# Shaping a nanobody against a small peptidoglycan-associated lipoprotein

The target is a small peptidoglycan-associated lipoprotein from Bacillaceae, or possibly one domain of it.

Target sequence: MKGLPLLFIASLLFITSSCNHVDSKKDLNIDQNIKQLIFFTDDQAYEQEVSYYDAIIELKKDFPIDIKNMKIITAKNARKYYDQFDIDRCPAILLVYNDQILVKVKGEATKEQIVAPINSALEKK

Starting nanobody, numbered sequentially along the chain: EVQLLESGGGEVQPGGSLRLSCAASGFTVSGDDMSWYRQAPGKQREWVSVITTSGKTWYAESVKGRFTISRDNAKNTLYLQMSSLRAEDTAVYYCAKSSGWVTGNEPEYWGQGTLVTVKP

The two are predicted to dock like this:
Amino acid sequence: MKGLPLLFIASLLFITSSCNHVDSKKDLNIDQNIKQLIFFTDDQAYEQEVSYYDAIIELKKDFPIDIKNMKIITAKNARKYYDQFDIDRCPAILLVYNDQILVKVKGEATKEQIVAPINSALEKK
Amino acid sequence: EVQLLESGGGEVQPGGSLRLSCAASGFTVSGDDMSWYRQAPGKQREWVSVITTSGKTWYAESVKGRFTISRDNAKNTLYLQMSSLRAEDTAVYYCAKSSGWVTGNEPEYWGQGTLVTVKP
Repeated sequence: MKGLPLLFIASLLFITSSCNHVDSKKDLNIDQNIKQLIFFTDDQAYEQEVSYYDAIIELKKDFPIDIKNMKIITAKNARKYYDQFDIDRCPAILLVYNDQILVKVKGEATKEQIVAPINSALEKK
Repeated sequence: EVQLLESGGGEVQPGGSLRLSCAASGFTVSGDDMSWYRQAPGKQREWVSVITTSGKTWYAESVKGRFTISRDNAKNTLYLQMSSLRAEDTAVYYCAKSSGWVTGNEPEYWGQGTLVTVKP
């Protein structure tokens, strides 16, 4: 009887650990060998995200492949990635490579504040 | 230790010009994206300009055609040449450094600022 509580506690710890962890990198299917753009957007609040859309249009001029390959995550699905990418709301745009965040722009920003760091990071090898 | 020291602020008349300097130490100005920000009285700090490691430049719409960002790698100094100054350009101007690969609208290092006053 006295050994049963310890085994029960150990079993609960394993169960809770398995149930609470989601590997969002597998869900997003990110190729770690490329620089990946990810845009977290709230499709119910487009007017608050105009600068992000304008930045994407501008970046497409010089980086059409990177924009074509951009992953778009809407607000319904975005909350499960917030902790992984250290964001707390839409809009946000990230450039990731080899498990590192190269660029993160979140919240209110001008088109130029979005374009400049992404352009700089995409120009580097 | 990263340090940024702005200078060159002062009073000018509308239509005048000033050149701001930002002396950097603890890193090489060509190795990171370098920015200018400004904060007018009672306003939030706003982005003004950036020069990237490749030398490309970007400007806020409100200053395009009037301001020029540049750097002198030999002096390890960032510059902001301001021309055709207007009353709305009155602000404390800050030099800022990105933190390598994690940057955007949240620079890691800031200078103390230099005041620019455009007299009415």

All structures and changes in binding described here are computed predictions, not measurements.

## CDR2 and the target helix

What does T53→E do in the binder's CDR2? The mutant ranks worse than the starting design. Threonine rests against target K124, and although glutamate could in principle pair with that lysine, no reliable binding pose emerges.

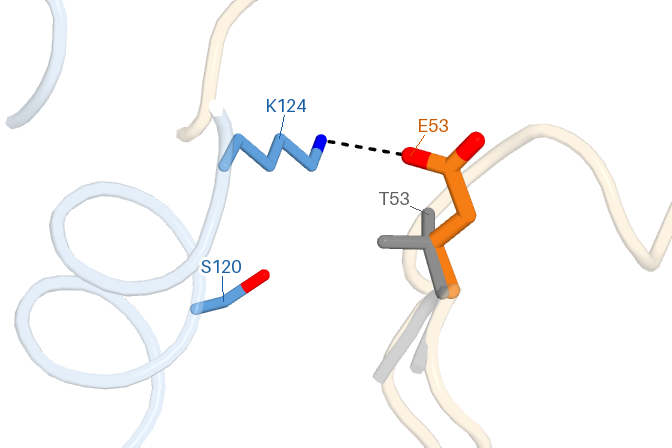
T53→E near target S120 and K124, with the old side chain in gray, the new one in orange and target residues in blue. The close-ups each come from a single predicted structure, whose polar contacts are dashed; the text counts only contacts that most of the models share.

How does the binder respond to W58→L? Predicted binding is reduced. Tryptophan lies across V115, A116 and N119 of the target helix, while the leucine mutant cannot be placed with confidence. The smaller side chain probably covers too little of this surface.

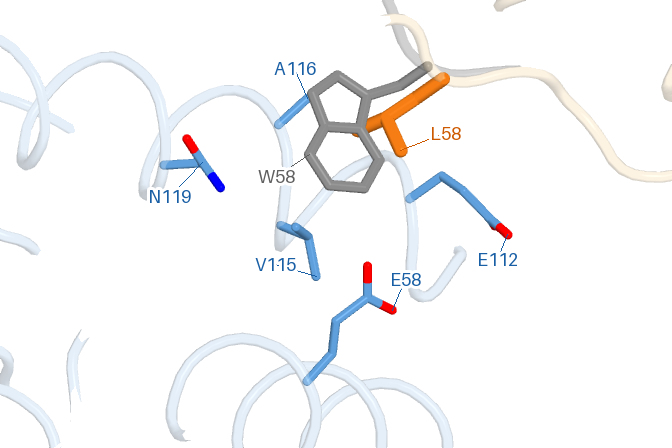
W58→L with target E58, E112, V115, A116 and N119.

Does losing a methyl group through T52→S matter? Predicted binding is essentially unchanged. Threonine sits against target S120, whereas serine only grazes S120 and E123, suggesting that this packing contributes little. The binder keeps T52.

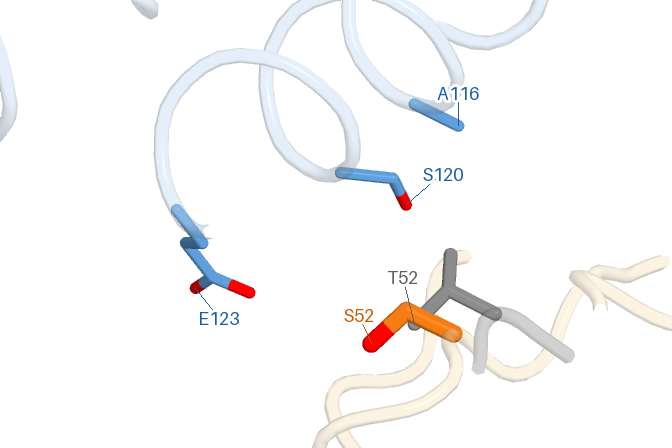
T52→S beside target A116, S120 and E123.

What follows from Y59→L? The mutant ranks about level with the start and is not kept. Either side chain only brushes target E112. Over in CDR3, binder W101 shifts its packing from target L102 to I101.

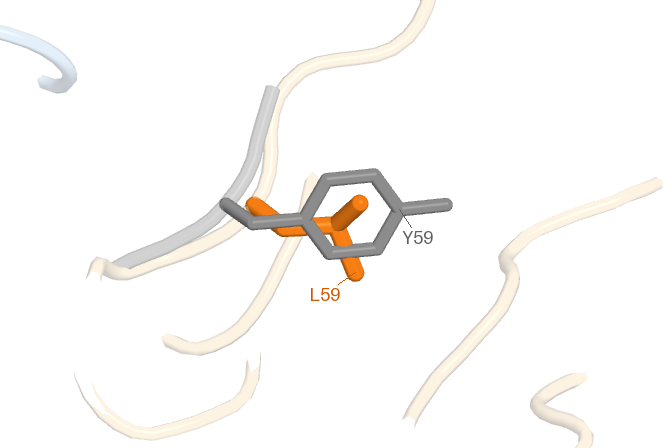
Y59→L, with no target residue close enough to draw.

What happens with K56→Y? The modelled interface deteriorates. Lysine makes a hydrogen bond to target N119 and a salt bridge with E123. The mutant's placement is uncertain, plausibly because neutral tyrosine cannot supply that charge pairing.

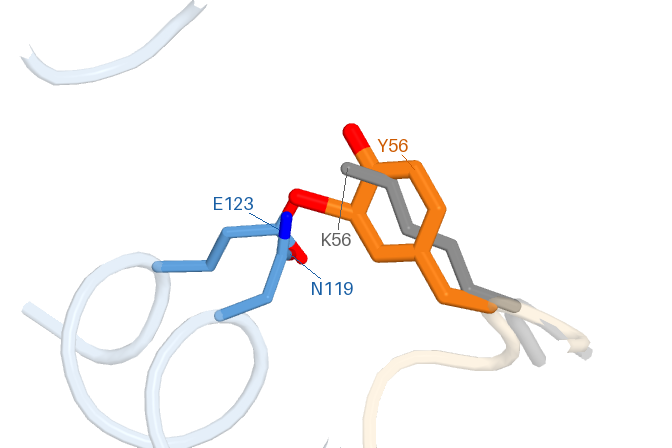
K56→Y beside target N119 and E123.

How does a flexible side chain fare in W58→M? This mutant is expected to be a weaker binder, and no convincing pose replaces the tryptophan's contacts with target V115, A116 and N119. With leucine and methionine both falling short, the broad ring seems to matter beyond hydrophobicity alone.

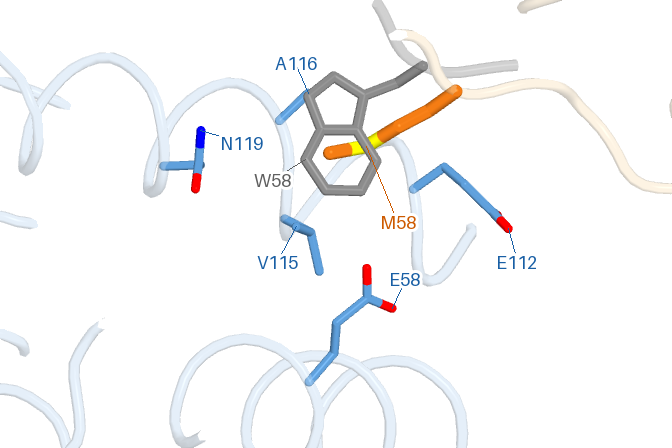
W58→M with target E58, E112, V115, A116 and N119.

What does a positive charge bring through Y59→R? The mutation is predicted to weaken binding. Tyrosine hardly reaches target E112, and the arginine mutant yields no dependable arrangement in which to look for a salt bridge. So faint an original contact does not explain the loss.

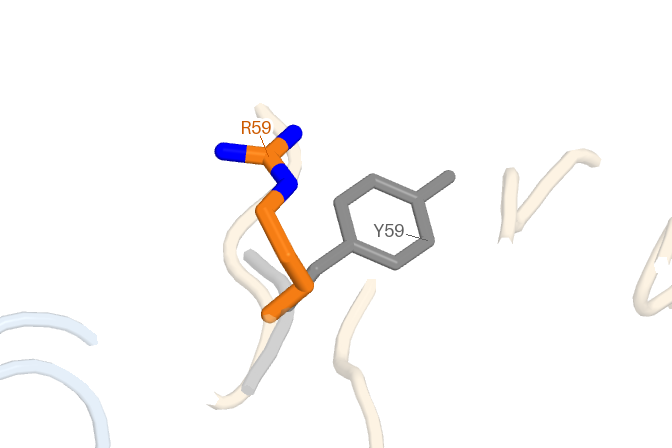
Y59→R, with no target residue within drawing range.

## CDR3 at the target strand, CDR1 at the helix

What is the effect of N105→G in CDR3? It ranks worse than the start, which is still the best design so far. Asparagine hydrogen-bonds to the backbone of target K106, and without it the pose becomes doubtful. Glycine may both remove an anchor and loosen the loop.

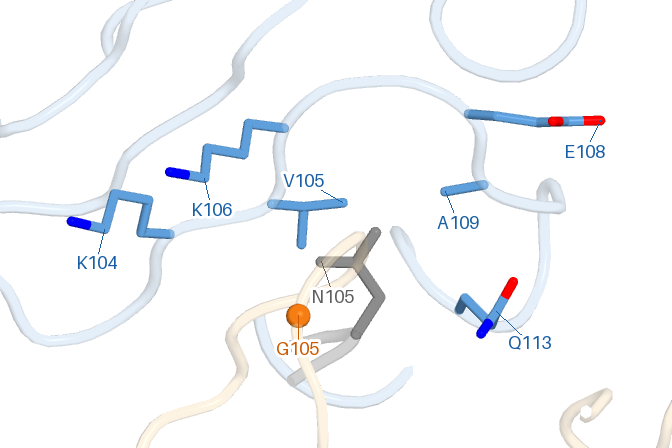
N105→G laid onto the earlier design's pose, with target K104, V105, K106, E108, A109 and Q113.

Does D33→H in CDR1 make a difference? Predicted binding stays about the same. Aspartate's hydrogen bond to target S120 gives way to glancing contacts with P117 and S120, so that bond appears dispensable here. The binder retains D33.

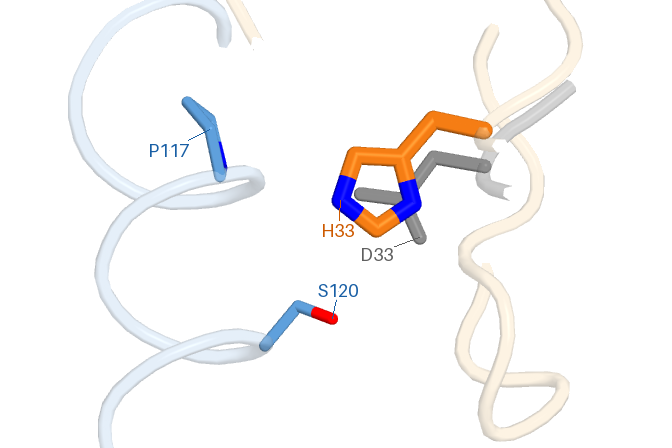
D33→H beside target P117 and S120.

How does T103→E turn out? The modelled interface gets worse. Threonine lightly touches target L102 and K104, while the glutamate mutant finds no trustworthy pose. A negative charge may be unwelcome here, though the contacts do not establish why.

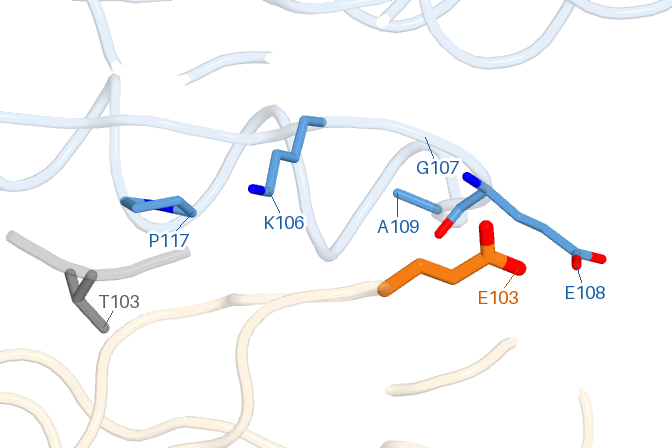
T103→E laid onto the earlier design's pose, with target K106, G107, E108, A109 and P117.

What happens when W101→G removes a large ring from CDR3? Predicted binding is greatly improved, and this mutant becomes the best design so far. Tryptophan leans on target L102, whereas glycine only skims I101 and L102. However, binder V102 now packs against target I101, and binder E106 against target K106. Less bulk or more backbone freedom probably lets the loop settle along the target strand.

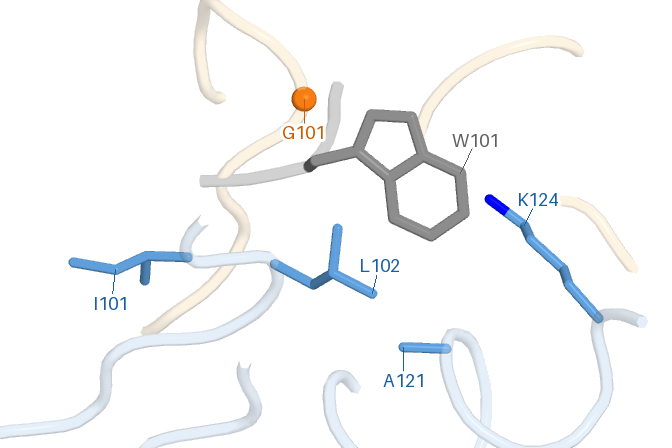
W101→G with target I101, L102, A121 and K124.

With G101 in the binder, what does N105→V do? The mutant ranks far worse than the best design so far. In that design, asparagine nestles against target V105 and hydrogen-bonds to the backbone of K106 and E108. Valine leaves the complex without a credible pose. Neither it nor glycine can make side-chain hydrogen bonds, which points to those bonds as an anchor.

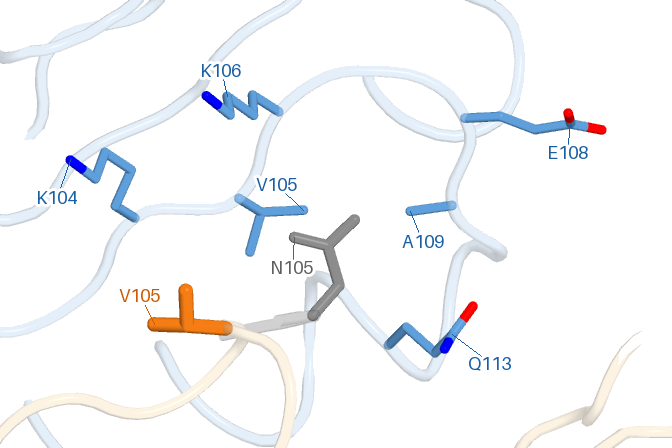
N105→V with target K104, V105, K106, E108, A109 and Q113.

## CDR1 and the surface between strand and helix

What comes of V29→F in CDR1? The mutant is expected to be a stronger binder, so V29→F/W101→G is carried forward. Neither valine nor phenylalanine touches the target consistently, leaving the gain unexplained by contacts. An effect on the shape of CDR1 is one possibility.

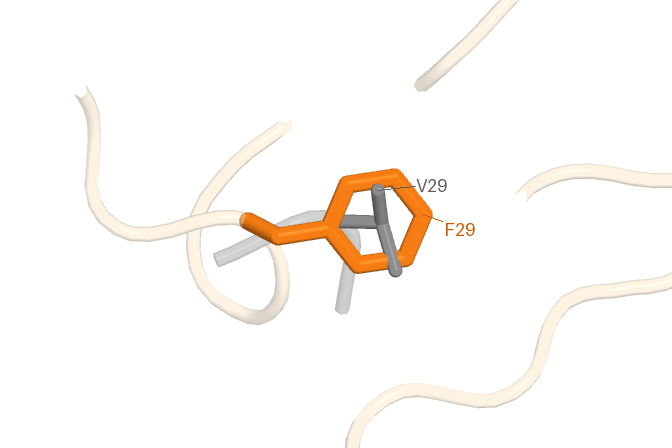
V29→F, with no target residue near enough to show.

How does T103→R affect this design? The modelled interface improves, and the mutation joins the best design so far. By now binder T103 forms backbone-to-backbone hydrogen bonds with target L102 and K104. Arginine preserves these, adds packing against target V103, P117, S120 and A121, and hydrogen-bonds to S120. Its long side chain reaches from strand to helix, which likely accounts for the gain. The shorter, acidic glutamate may be unable to do this, although it was tried before W101→G.

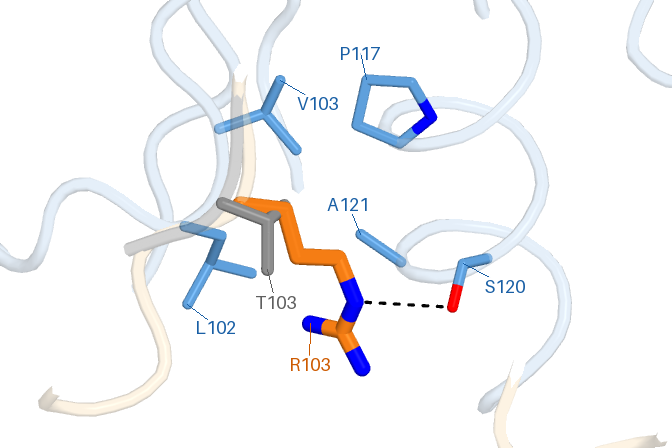
T103→R among target L102, V103, P117, S120 and A121.

Does adding G31→D change anything? The ranking hardly moves, and glycine stays. Binder G31 has no lasting target contact, and aspartate only just reaches target K124. Binder R103 meanwhile loses its packing against target V103.

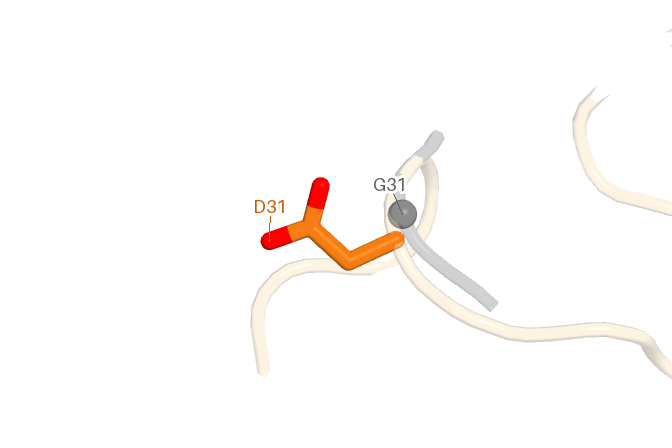
G31→D, with no target residue close enough to appear.

What does an aromatic ring do in D33→Y? Predicted binding is sharply reduced. Tyrosine trades the hydrogen bond to target S120 for packing against P117 and S120. Elsewhere, the binder's G31 backbone hydrogen-bonds to target K124, binder T53 does so to target E123, and binder V50 meets target A116. Binder T52 leaves target S120, while target E112 loses both its salt bridge with binder K64 and its like-charge encounter with binder E61. Since histidine is tolerated in the starting design, the likelier cause is not the missing aspartate but the larger tyrosine shifting the binder on the helix.

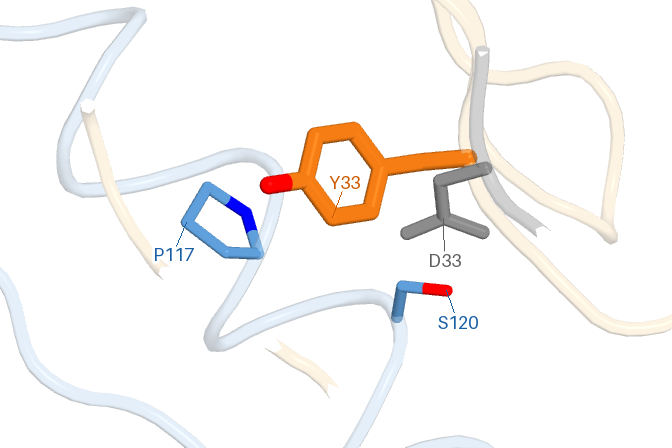
D33→Y beside target P117 and S120.

## The whole interface

The best design overall is V29→F/W101→G/T103→R, which ranks far better than the start and has a confidently predicted interface.

Final sequence: EVQLLESGGGEVQPGGSLRLSCAASGFTFSGDDMSWYRQAPGKQREWVSVITTSGKTWYAESVKGRFTISRDNAKNTLYLQMSSLRAEDTAVYYCAKSSGGVRGNEPEYWGQGTLVTVKP

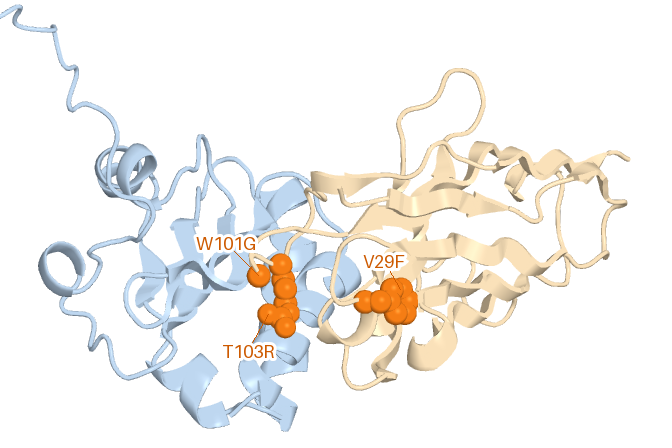
The final complex, with the target in pale blue, the binder in pale orange and side chains that differ from the start as orange spheres.

Along the target strand, the predictions favor a CDR3 with glycine rather than tryptophan at binder position 101, arginine at 103 to reach the helix, and asparagine at 105 to hydrogen-bond to the target backbone. The binder's hydrophobic V102 meets target I101 and its acidic E106 pairs with target K106, though neither position is tested by mutation.

Along the helix, they favor the binder's broad W58 ring, a positive K56 facing target E123, and threonine over glutamate at 53. Framework W47 and K64, also untested, both contact target E112. Away from direct contact, phenylalanine is preferred to valine at binder position 29.

The predictions argue against shrinking binder W58, removing the polar side chain of N105, placing tyrosine at 33 or 56, or introducing arginine at 59 or glutamate at 103.